The starting design is a nanobody, modelled with all three of its CDR loops and a little of its framework resting against the medium subunit of a dehydratase from Actinomycetes. Every structure and every change in binding described here comes from computation, with nothing measured. Residues are numbered sequentially along each chain, without an antibody numbering scheme.

Target sequence: MHDRRADRARRGRPTIVVRYDLDQSDPRLVREIHAGMEEEGVPFRTEPAHGDHSHGDHRGNNDHGGEAAALAYAAAQASALDVGVGVDAHGTVCVHHAKLPPAAPVLTGPASAARVLGHNAARIVVGLPLRPLPAP

Starting nanobody: QVQLQESGGGLVQPGGSLRLSCAASGSIFSLSVMGWYRQVPGKERELVATINIDDLTFFADSARGRFTISRGNAKNTVYLQMNNLKPEDTAVYYCWSFTVLRHIKETWGQGTQVTVSS

Predicted starting complex, target first:
Amino acid sequence: MHDRRADRARRGRPTIVVRYDLDQSDPRLVREIHAGMEEEGVPFRTEPAHGDHSHGDHRGNNDHGGEAAALAYAAAQASALDVGVGVDAHGTVCVHHAKLPPAAPVLTGPASAARVLGHNAARIVVGLPLRPLPAP
Amino acid sequence: QVQLQESGGGLVQPGGSLRLSCAASGSIFSLSVMGWYRQVPGKERELVATINIDDLTFFADSARGRFTISRGNAKNTVYLQMNNLKPEDTAVYYCWSFTVLRHIKETWGQGTQVTVSS
């Protein structure tokens, strides 16, 4: 019988997963997201993704982040902590949870909110109140 | 600890409108993804619309262009405005909440009947 500790050790340490589109050209954006999670003390791992650039769906959503939401959802599905962060080619940042519907992320915001979004990804894990995003 | 109470359902003719309300109790309203599902007897519940913590909205294809979702100002209330209703929209509509504070928790309302019939 494998207990949960043995299974966790084989998969590595439980982490938030960050997936970023390889076409996102500003490395500071991902570093800001990391800084937010580091300041909350929650472990993470980051992986590149080959983006699907067929976004632009006109399904009546506020769809600035549909690509980021898809990346974040895949990241959440891969996360042992059930939390994922996605960064699309345009710098949109999305925070998602593995138990939500794919199209309904927890948070979406611009590159300028990256550090707060990193904080909030971590705060979902630990159960702390989320920080407000900056007003437009 | 969150409780959801729906209202606003009823009987309406095709092409008509209804506004559903969902009152959420508790201090965590602004820390939840909220939405509406609907269920026809004998079928699984299907997602209709969501509104996330920063007010980003999503709509199922069947609702797109006809429905809107919003939060009440100073109130713990979510609204679903349903326009140009069709017989296919007949269902029990459930308010749904996914809370991210302290413990992840999914919560459902009791449901309100919407009937679109001539």

The nanobody's CDR2 lies along the target's A103 to T108, a loop leading into a strand, and hydrogen bonds to its backbone. CDR3 covers the target's H97 and K99 to P101, then reaches I124 and the G127 to P129 loop. CDR1 meets the target's L100 and L130, while framework residues touch its P101 and R59. Each mutant is compared with the parent sequence, meaning the best design up to that point.

Problem: If I introduce L56->K in CDR2, does predicted binding go down?

Solution: No, it holds about steady. The binder's L56 only grazes the target's P105 and T108, and lysine keeps just the faint touch on T108. Neither long side chain engages much, which may be why exchanging a greasy one for a charged one matters so little. The parent sequence is unchanged.

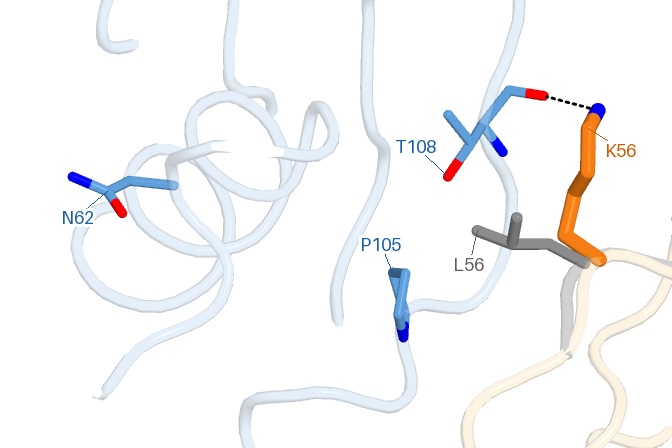
L56->K beside the target's N62, P105 and T108, with the old side chain in gray, the new one in orange and target residues in blue. Dashes in these pictures mark polar contacts in a single prediction; the text follows the consensus of the predictions, so the two can differ.

Problem: Are F58->L in CDR2 and F98->Y in CDR3, made together, expected to enhance affinity or reduce it?

Solution: They are expected to reduce it sharply. In the parent sequence, the binder's F58 rests on the target's A103, and its F98 lies against the target's H97, K99 and L100. The mutant cannot be placed reliably on the target, so it offers no new contacts to read. Losing the ring at 58 or adding a hydroxyl at 98 could each be responsible. Neither edit is kept.

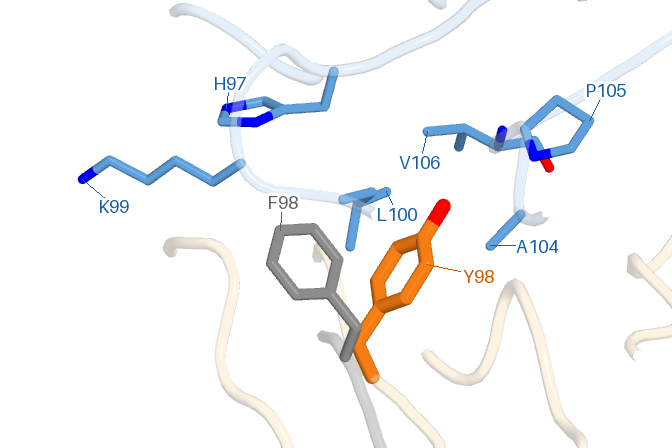
F98->Y with the target's H97, K99, L100 and A104 to V106.

Problem: Do D54->F in CDR2 and W96->F in CDR3 improve predicted binding, or are they a liability?

Solution: Together they are a serious liability, leaving the model without a trustworthy complex. The binder's D54 normally sits against the target's L107 and L133 and hydrogen bonds to the backbone of T108, a bond that a phenylalanine side chain cannot make. The binder's W96 covers the target's L100 and P101, where a smaller ring would offer less surface. Either loss could matter, and both edits are dropped.

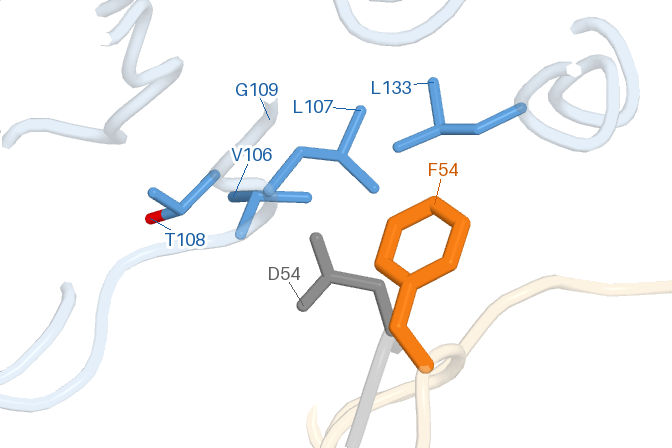
D54->F with the target's V106 to G109 and L133.

Problem: Would F98->L alone be likely to compromise the binder's hold on the target?

Solution: Yes, the predicted hold weakens greatly. The binder's F98 no longer has its defined seat against the target's H97, K99 and L100, since no dependable arrangement emerges at all. Here the cause is a single edit. Leucine is also hydrophobic, so the result suggests that this spot needs the broad, flat face of the ring. The parent sequence keeps F98.

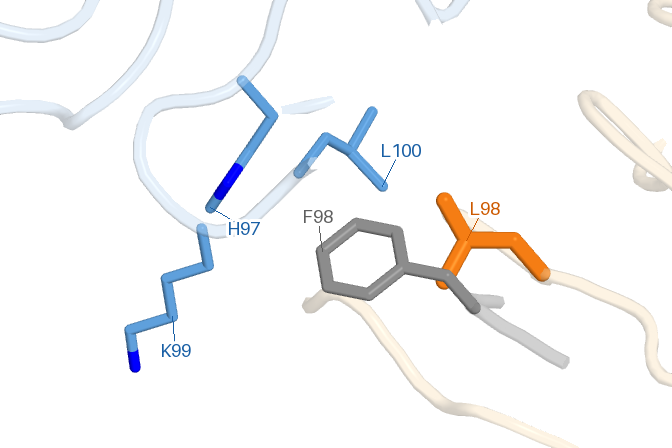
F98->L with the target's H97, K99 and L100.

Problem: What happens to binding when the binder carries D55->S in CDR2 and F98->R?

Solution: It is predicted to deteriorate badly, and the nanobody's position becomes uncertain. The binder's D55 has no lasting contact with the target, so suspicion falls on position 98, although the pair does not prove it. Arginine there would bring a positive charge toward the target's K99 and replace the ring that covers its L100. The mutant is discarded.

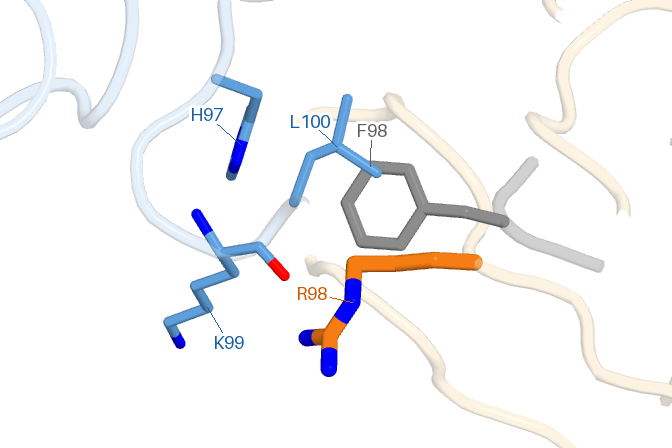
F98->R with the target's H97, K99 and L100.

Problem: If I introduce N52->F and I53->P in CDR2, does predicted binding go down?

Solution: Yes, it drops steeply, with no convincing fit remaining. In the parent sequence, the binder's N52 hydrogen bonds to the backbone of the target's P105 and V106, while its I53 leans on the target's L107. Phenylalanine removes the polar amide, and proline restricts the loop and lacks a backbone NH. Either could plausibly spoil the way CDR2 meets the target's strand. Neither is carried forward.

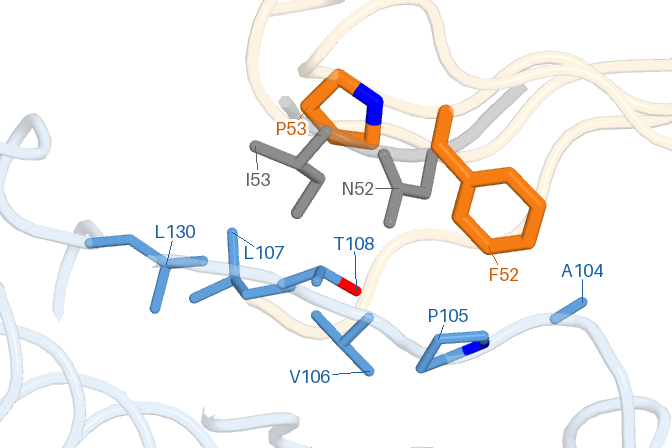
N52->F and I53->P with the target's A104 to T108 and L130.

Problem: Is L56->V expected to be affinity-enhancing or affinity-reducing?

Solution: It is expected to be strongly enhancing. Where the binder's leucine only brushes the target's P105 and T108, valine settles against T108, and the binder's nearby N52 gains a hydrogen bond to that same threonine. Since the long leucine and lysine perform alike, a reasonable inference is that a shorter side chain lets CDR2 seat better on the strand. This mutant becomes the parent sequence.

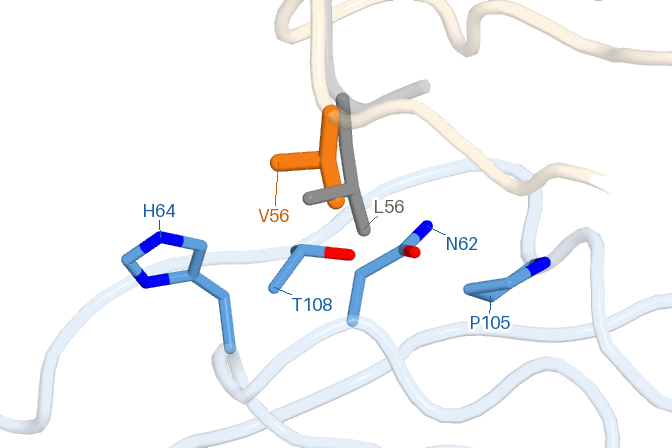
L56->V with the target's N62, H64, P105 and T108.

Problem: Do N52->R and F98->M improve predicted binding, or are they a liability?

Solution: They are a heavy liability, and the model cannot settle on a bound position. The binder's N52 at this stage touches the target's V106 and hydrogen bonds to T108 and the backbone of P105. Arginine may be too long to reproduce those bonds, while methionine takes the binder's ring away from the target's H97, K99 and L100. Their shares of the damage cannot be separated, and both are left behind.

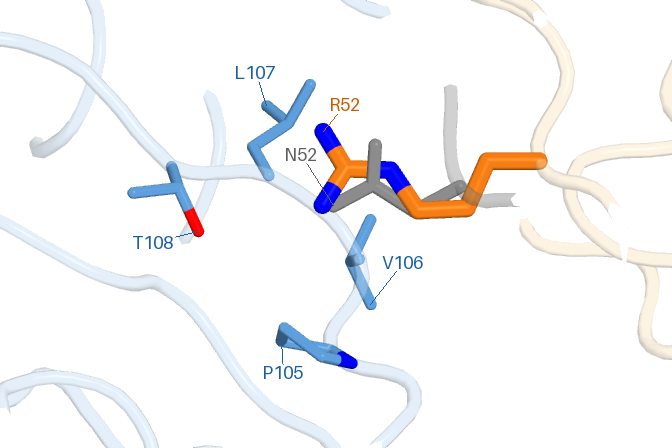
N52->R with the target's P105 to T108.

Problem: Would V33->Y in CDR1, together with F98->Y, be likely to compromise the binder's hold?

Solution: Yes, severely, according to the prediction, which yields no reliable complex. The binder's V33 and F98 both touch the target's L100, so enlarging both may crowd that leucine. Tyrosine at 98 has now appeared in two much weaker mutants, hinting that its hydroxyl is unwelcome, but each includes another edit. The parent sequence stands.

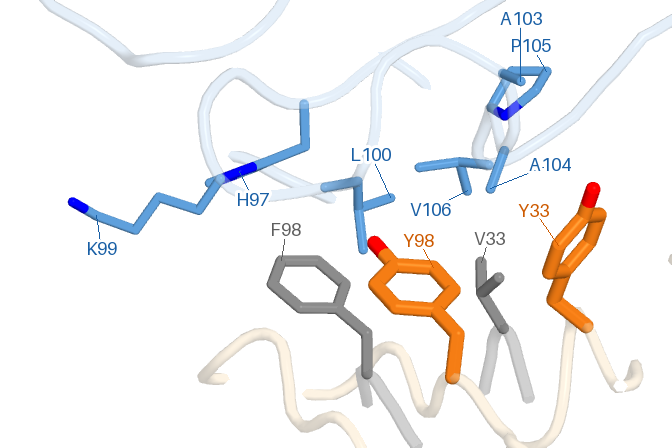
V33->Y and F98->Y with the target's H97, K99, L100 and A103 to V106.

Problem: What happens to binding when CDR3 carries L101->Y and R102->K?

Solution: Predicted binding improves. In the current parent sequence the binder's L101 touches only the target's P129, whereas tyrosine spans L128 and P129. The binder's K102 keeps the hydrogen bond that R102 makes with the target's G127, which runs backbone to backbone and needs no particular side chain. The wider coverage by the ring is a plausible source of the gain, though neither edit is tested alone. Both join the parent sequence.

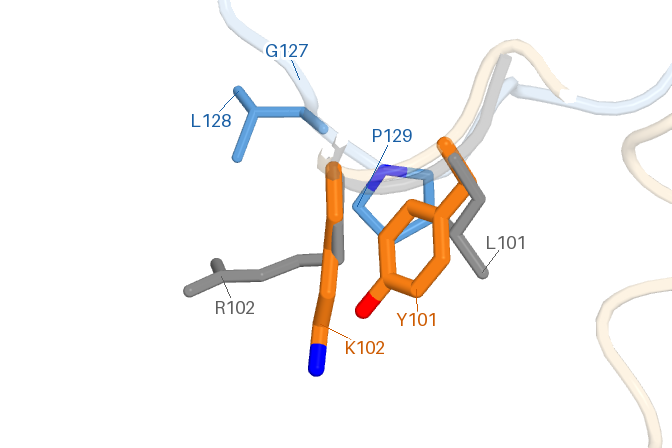
L101->Y and R102->K with the target's G127, L128 and P129.

Problem: If I introduce F98->L and V100->I in CDR3, does predicted binding go down?

Solution: Yes, it falls a long way, and the mutant has no well-defined place on the target. The binder's V100 ordinarily nestles against the target's V106 and I124, and its F98 against H97, K99 and L100. Because F98->L is so damaging alone in the starting design, it could account for the whole loss. Isoleucine fails to rescue it, but its own effect is unknown. Neither edit stays.

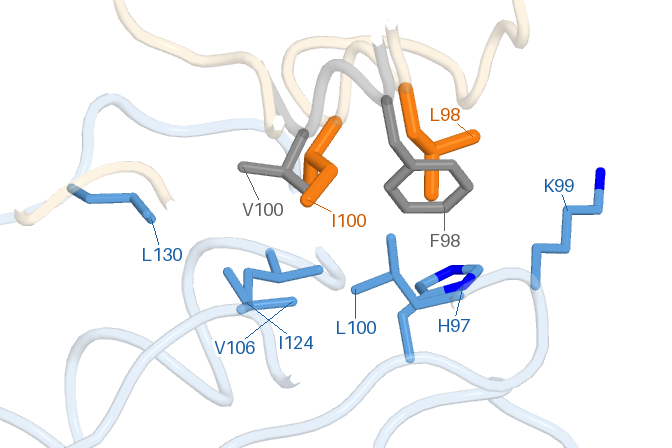
F98->L and V100->I with the target's H97, K99, L100, V106, I124 and L130.

Problem: Are L31->Q in CDR1 and D54->N in CDR2 expected to enhance affinity or reduce it?

Solution: They are expected to enhance it. The binder's L31 simply rests on the target's L130, while glutamine retains that contact, reaches P129 and hydrogen bonds to the L130 backbone. The binder's N54 keeps the aspartate's contacts with the target's L107 and L133 and its bond to the T108 backbone, now without a charge beside the leucines. Either change could help, and the gain comes even though the binder's N52 loses its bond to the target's P105 backbone. Both edits are carried forward.

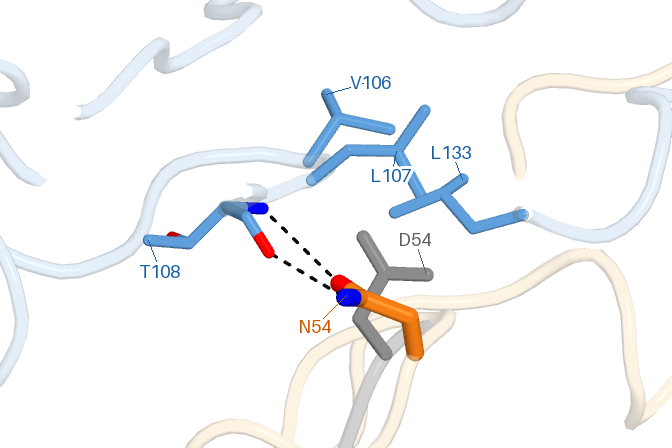
D54->N with the target's V106, L107, T108 and L133.

Problem: Does I53->V improve predicted binding, or is it a liability?

Solution: Neither, as it is about neutral. In the present parent sequence, the binder's I53 lies against the target's V106, L107 and L130 and shares a backbone hydrogen bond with V106. Valine preserves all of this, so isoleucine's extra carbon seems to add little. The parent sequence retains I53.

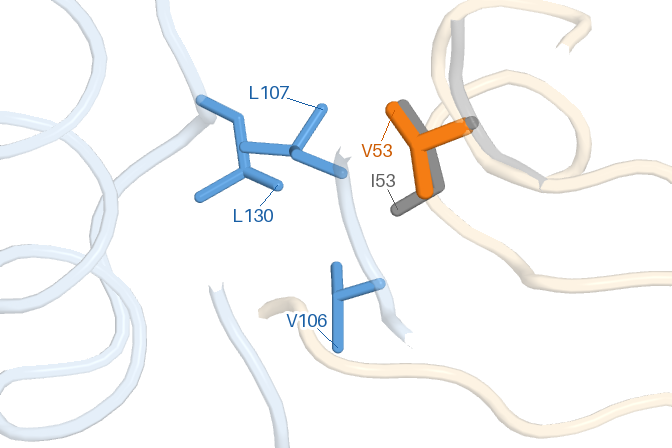
I53->V with the target's V106, L107 and L130.

Problem: Would V56->A and Y101->F be likely to compromise the binder's hold?

Solution: That is unlikely, since the predicted hold stays about the same. The binder's V56 now touches the target's H64 and T108, and alanine keeps T108 while exchanging H64 for D63. At binder position 101, phenylalanine covers the target's G127, L128 and P129 just as tyrosine does.

Elsewhere, the binder's L47 meets the target's P101, its N52 regains the bond to the P105 backbone, and its T57 hydrogen bonds to D63, yet these additions bring no clear benefit. The result fits a preference for a small residue at 56 and a ring at 101, although opposing effects could be cancelling. The parent sequence stays as it is.

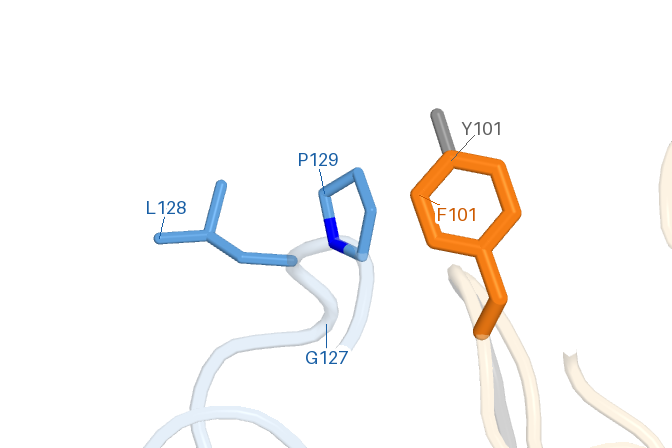
Y101->F with the target's G127, L128 and P129.

Problem: What happens to binding when the binder carries I53->L?

Solution: It is predicted to stay roughly level. Leucine, like isoleucine, touches the target's V106, L107 and L130 and keeps the backbone bond to V106. The binder's K102 loses its backbone bond to the target's G127 without an evident cost. Position 53 appears to accept several aliphatic shapes, and the edit is not adopted.

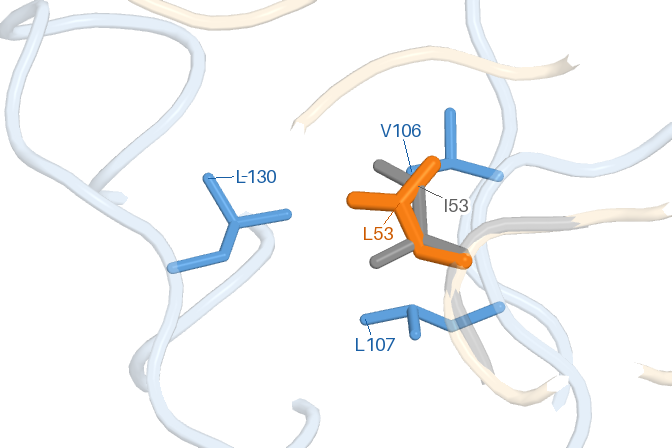
I53->L with the target's V106, L107 and L130.

The best design overall carries L31->Q, D54->N, L56->V, L101->Y and R102->K. Its predicted binding is far better than that of the starting design, and its interface is modelled with confidence.

Final nanobody: QVQLQESGGGLVQPGGSLRLSCAASGSIFSQSVMGWYRQVPGKERELVATININDVTFFADSARGRFTISRGNAKNTVYLQMNNLKPEDTAVYYCWSFTVYKHIKETWGQGTQVTVSS

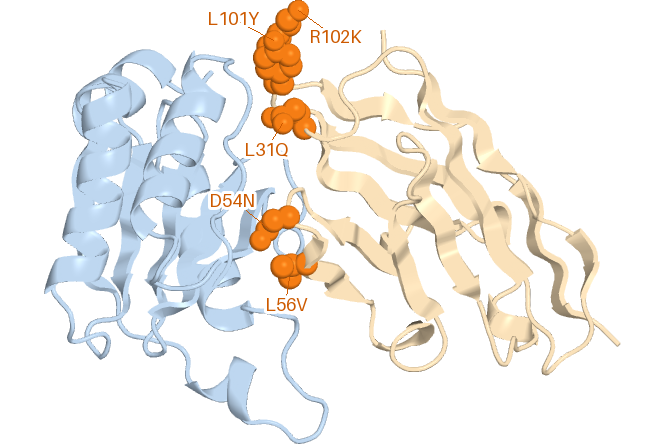
The whole final complex, with the target in pale blue, the binder in pale orange and the side chains that differ from the start as orange spheres.

For this target, the predictions favor phenylalanine at binder position 98, against the target's H97, K99 and L100, with the binder's V33 and W96 also covering that leucine. Along the target's V106 to T108 strand, they favor a binder with compact hydrogen-bonding residues at 52 and 54, an aliphatic residue at 53 and a short side chain at 56, where valine gives the clearest single gain. On the target's G127 to L130 loop, the favored designs present an aromatic ring from binder position 101 and a glutamine from 31 that reaches the backbone, though both arrive with partner edits.

The predictions argue most firmly against giving up the binder's F98, since every mutant that replaces it fares far worse. Bulky residues at binder positions 33, 52 and 54, proline at 53, and smaller residues at 58 and 96 are also best avoided, with less certainty because each is seen only alongside another edit.